Interviewer: The target is a Sel1 repeat-containing protein from Streptosporangiales: MGVERDEAKSEALLGEAVKSGLPTACGLFADRLSKQGNFEEARRYYQIAAEGGFTEAMPLLAKWYRDGIGGPPDKVQALRWLLKLIDFGDNSRWREIMSLARSMSDEEIREATRLVDRADEADFLIQKAKR

The starting minibinder has 67 residues: MDVEEILRRLKKIMFNLSDDEQFFRNLRLNRRLKKIIKKGKSGSEAGKKLVKEIEEALKIAKEAEKK

What is the site like?

Designer: It is mostly helical. The target offers hydrophobic W94, I97, M98, F124 and L125, acidic D87, D120 and E121, and basic R102, R118, K128 and R131. The starting binder has no reliable pose. All structures and binding outcomes here are computed, not measured.

Interviewer: What does E21A/F24W do in the binder's second helix?

Designer: Neither original residue has dependable contacts. The design is a poorer predicted binder and remains unplaced, so contacts cannot explain the result.

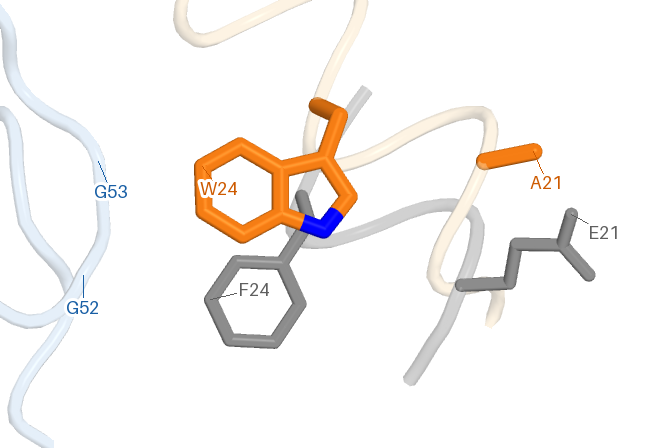
E21A/F24W near target G52 and G53, with the old binder laid onto the new pose; old side chains are gray, new ones orange and target residues blue. Dashes in these pictures mark polar contacts in a single prediction; only those that persist from model to model count as bonds in the text.

Interviewer: And L17V, in the loop before that helix?

Designer: L17 has no established partner. The mutation is computed to be favorable, and this design becomes the parent sequence. A defined pose appears, with V17's backbone hydrogen-bonding to target K128. The smaller, branched side chain may help shape the loop.

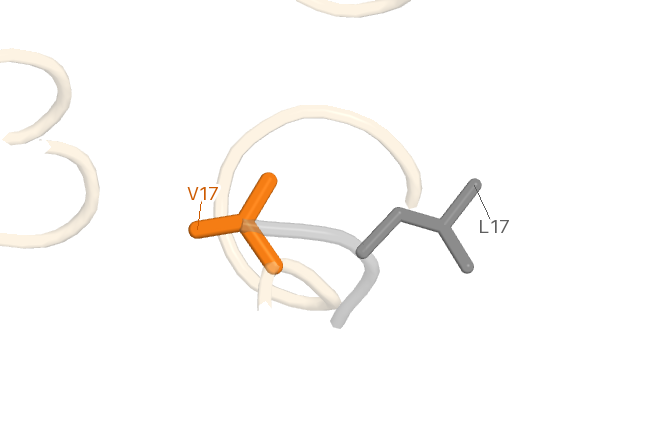
L17V, with no target residue close enough to draw.

Interviewer: What about K11E/F15K in the first helix?

Designer: Both old residues touch target F124; K11 also pairs with D120, and F15 contacts E121. This is a far better predicted binder, and both mutations are kept. E11 and K15 still touch F124, and K15's backbone bonds to target R131. Binder M14 gains F124, and D20 gains M98 and a salt bridge to R102, while some contacts, including V17's bond, disappear. The benefit may come from this broader resettling.

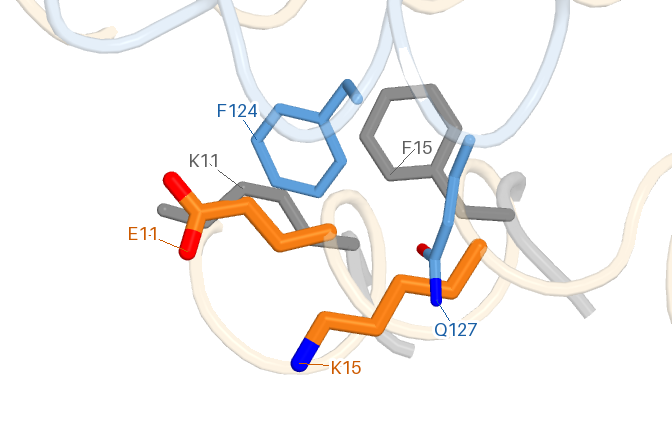
K11E/F15K by target F124 and Q127, with the old binder laid onto the new pose.

Interviewer: How does D20E fare?

Designer: D20 rests against target W94 and M98 and forms salt bridges with R102 and K128. Lengthening it is computed to be unfavorable. E20 loses the K128 bridge, although V17 regains its bond there. The shorter aspartate probably fits better between the positive charges.

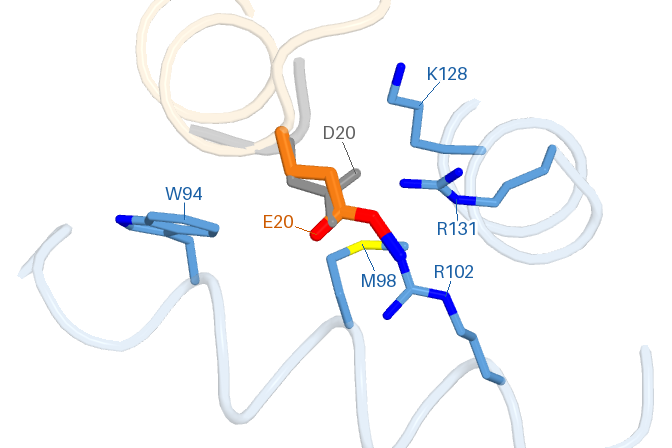
D20E among target W94, M98, R102, K128 and R131.

Interviewer: And K15F/F24G?

Designer: K15 contacts target F124 and R131, while F24 nestles against W94, I97 and M98. The result is a much poorer predicted binder. F15 touches F124 and Q127 but lacks the R131 bond, and G24 only grazes W94. Binder F23 and L27 take up contact with W94, apparently without replacing the missing ring.

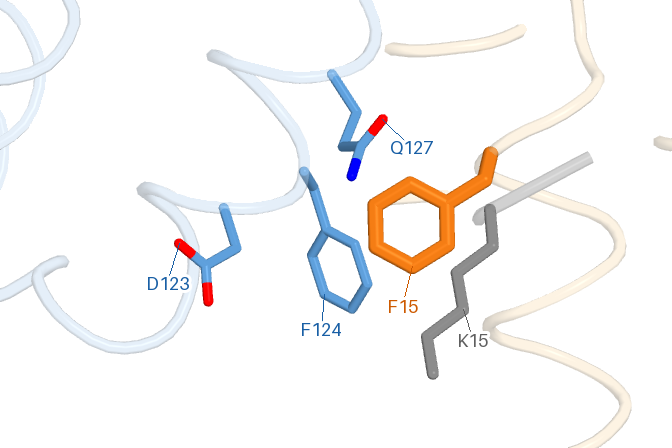
K15F beside target D123, F124 and Q127.

Interviewer: What happens with E21M/K34N?

Designer: E21 lies against target W94, and K34 pairs with D120. The combination is computed to be strongly unfavorable, leaving no reliable pose. Losing the salt bridge may contribute, but neither mutation is isolated.

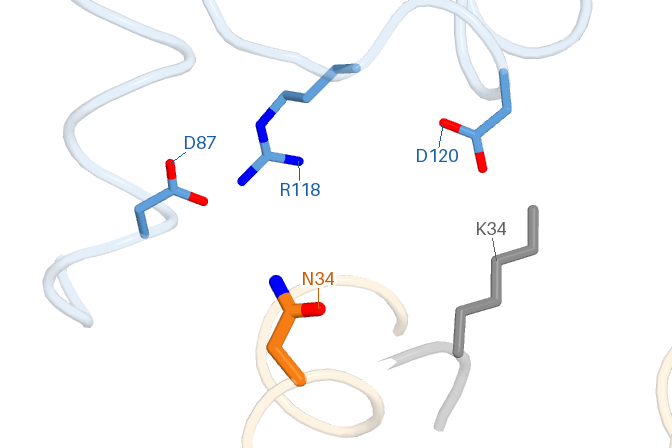
K34N laid onto the earlier pose, near target D87, R118 and D120.

Interviewer: And F23V/R28Y?

Designer: F23 meets target F124, L125 and K128, while R28 just brushes N91. This design is a far poorer predicted binder and cannot be placed confidently. Valine may be too short to fill the ring's space.

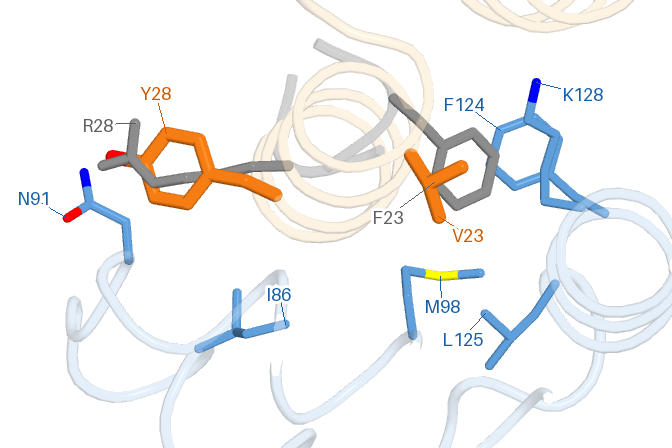
F23V/R28Y with target I86, N91, M98, F124, L125 and K128.

Interviewer: What about K15Q/F23M?

Designer: K15 touches target F124 and R131, and F23 has the contacts just described. Again the change is computed to be very unfavorable, with no settled pose. Flexible methionine may substitute badly for a flat ring, though K15Q could also matter.

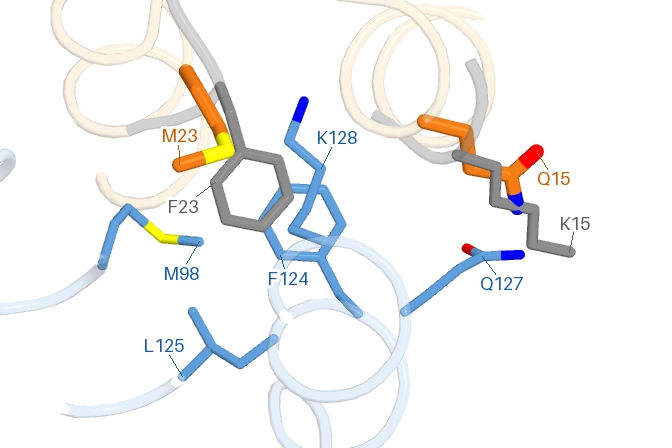
K15Q/F23M near target M98, F124, L125, Q127 and K128.

Interviewer: How about R28Q/R31L?

Designer: R28 skims target N91. R31 forms salt bridges with D87 and E121, bonds to D117's backbone and lies against the like-charged R118. The pair gives a much poorer predicted binder. Q28 contacts I86 and N91, and L31 contacts R118 and E121, but this packing probably cannot repay the lost salt bridges.

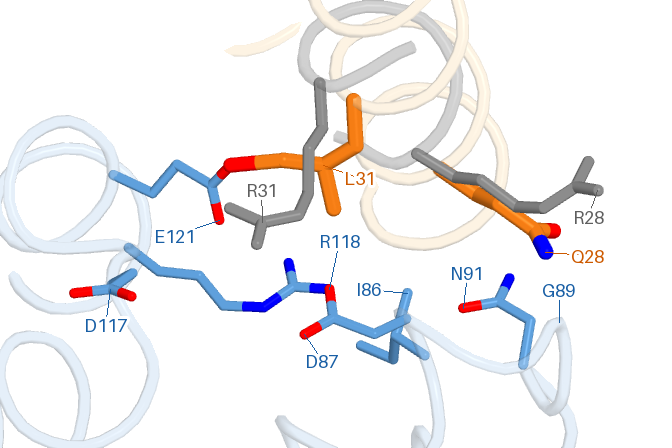
R28Q/R31L among target I86, D87, N91, D117, R118 and E121.

Interviewer: And M14L/N30R?

Designer: M14 touches target F124, and N30 has no steady partner. This is a better predicted binder and becomes the parent sequence. L14 keeps F124 and adds a backbone bond to R131. R30 pairs with D120 and, along with binder L27, reaches F124. Arginine plausibly suits an acid beside an aromatic ring, offering both charge and a long stem, but the credit cannot be divided between the mutations.

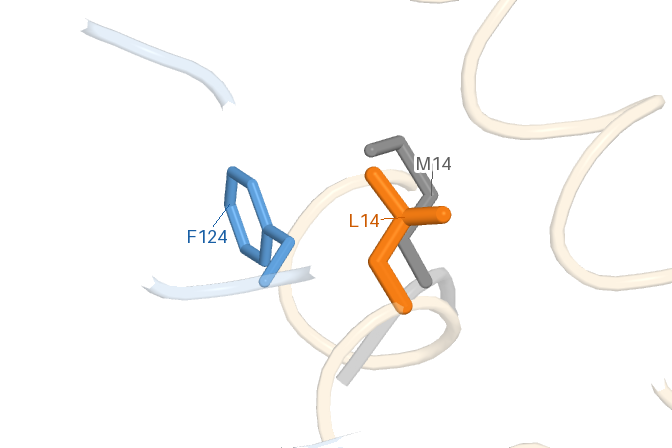
M14L beside target F124.

Interviewer: What does F24G do alone?

Designer: F24 covers target W94, I97 and M98. Removing its side chain is computed to be highly unfavorable, and the pose becomes uncertain. Glycine likely leaves that hydrophobic patch uncovered and may also loosen the helix.

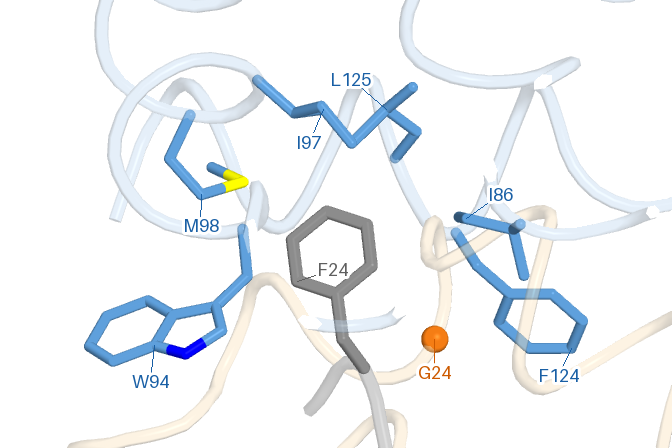
F24G laid onto the earlier pose, facing target W94, I97, M98 and their neighbors.

Interviewer: And D20E/F24A?

Designer: Both old residues touch target W94 and M98, with D20 also bridging R102 and K128. The design is a far poorer predicted binder, without a dependable pose. Alanine suits helices, which hints that lost bulk matters, although D20E carries its own penalty.

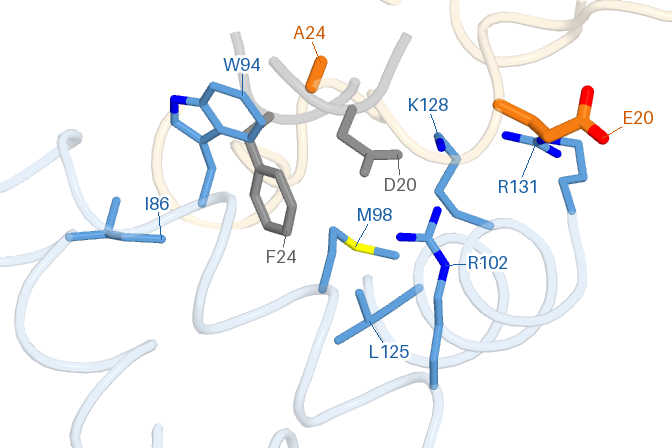
D20E/F24A laid onto the earlier pose, near target W94, M98, R102 and K128.

Interviewer: What about D20E/F24G?

Designer: The same contacts are at stake. This too is computed to be strongly unfavorable, with no clear placement, consistent with each mutation's separate effect.

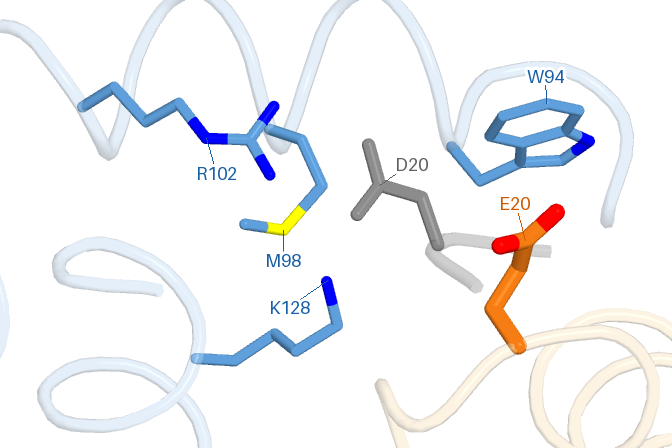
D20E laid onto the earlier pose, beside target W94, M98, R102 and K128.

Interviewer: How does E11F/R31K fare?

Designer: E11 touches target F124, while R31 lies along R118 and pairs with E121. A much poorer predicted binder results, its pose unresolved. Lysine keeps the charge, so arginine's shape may matter, or the new ring at position 11 may be responsible.

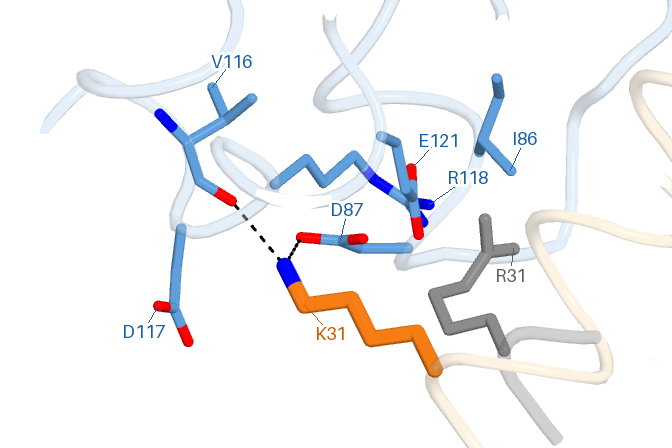
R31K near target I86, D87, D117, R118 and E121.

Interviewer: And G47A, in the third helix?

Designer: G47 makes no lasting target contact. Predicted binding is essentially unchanged, and the parent sequence stays. A47 finds no partner either, presumably because it lies outside the interface.

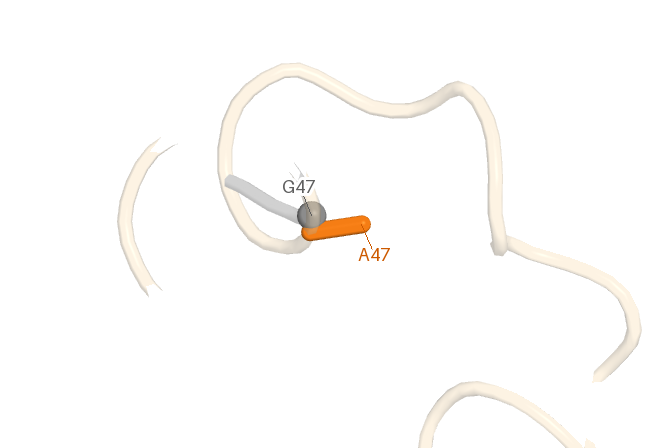
G47A, with no target residue near enough to show.

Interviewer: What happens with S18F/R28H?

Designer: S18's backbone bonds to target K128, and R28 now touches and hydrogen-bonds to N91. Together the mutations are computed to be very unfavorable, and no trustworthy pose remains. A bulky ring might distort the loop, though histidine's share is unknown.

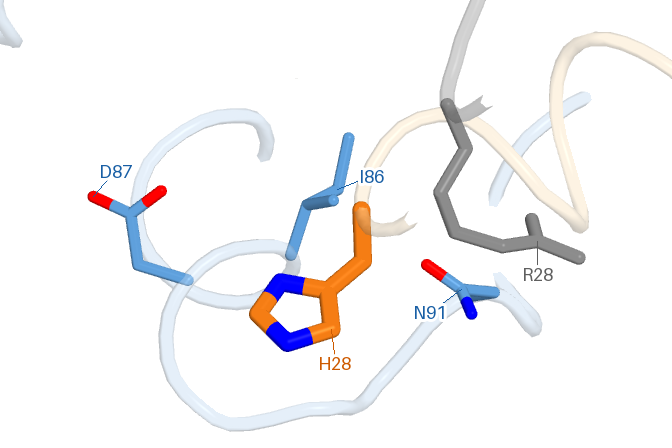
R28H by target I86, D87 and N91.

Interviewer: And N16V/F24G?

Designer: N16 only grazes target R131, while F24 sits on W94, I97 and M98. This is a far poorer predicted binder with no defined pose. Losing F24 could suffice, so it says little about N16V.

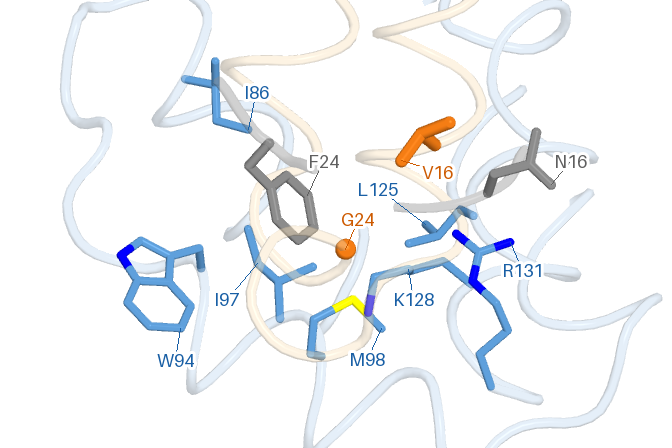
N16V/F24G laid onto the earlier pose, near target W94, I97, M98 and R131.

Interviewer: What about R28V?

Designer: R28 has its hydrogen bond and packing with target N91. The mutation is computed to be about neutral and is not kept. V28 merely brushes I86 and N91, so the bond seems dispensable. Earlier losses involving R28 may therefore stem from the accompanying mutations, though other replacements need not behave like valine.

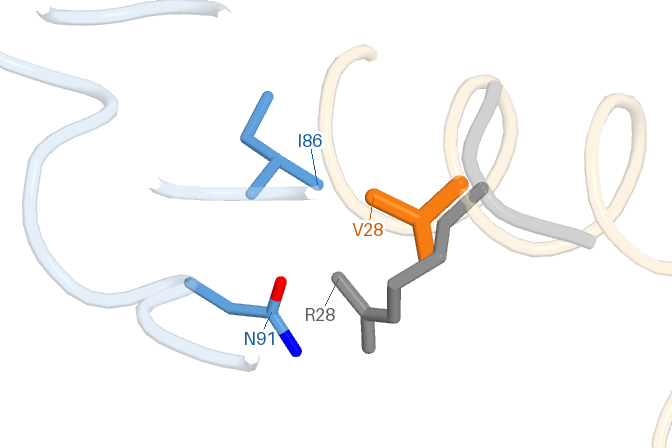
R28V beside target I86 and N91.

Interviewer: Which design is best overall?

Designer: The one carrying K11E/M14L/F15K/L17V/N30R, a far better predicted binder than the start, with a confidently modelled interface: MDVEEILRRLEKILKNVSDDEQFFRNLRLRRRLKKIIKKGKSGSEAGKKLVKEIEEALKIAKEAEKK

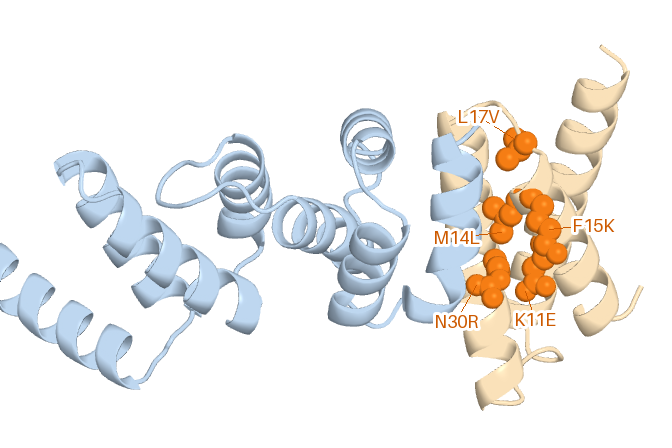
The final complex, with the target pale blue, the binder pale orange and side chains that differ from the start as orange spheres.

Interviewer: What does this target want from a binder?

Designer: The predictions favor a hydrophobic center edged with matching charges. Binder F24 covers target W94, I97 and M98, and has the clearest support. Binder F23 meets F124 and L125, and positions 11, 14, 15, 27 and 30 also gather around F124.

At the edges, they favor a short acid at binder position 20 for target R102 and K128, and basic residues at 30, 31 and 34 for target D120 and E121. Valine is favored at 17, in a stretch whose backbone bonds to target K128 and R131. The evidence for 23, 30, 31 and 34 comes only from paired mutations.

Binder positions 28 and 47 tolerate valine and alanine, respectively. The predictions argue against shrinking the central aromatic residues, lengthening D20 or removing the positive charges that face the target's acids.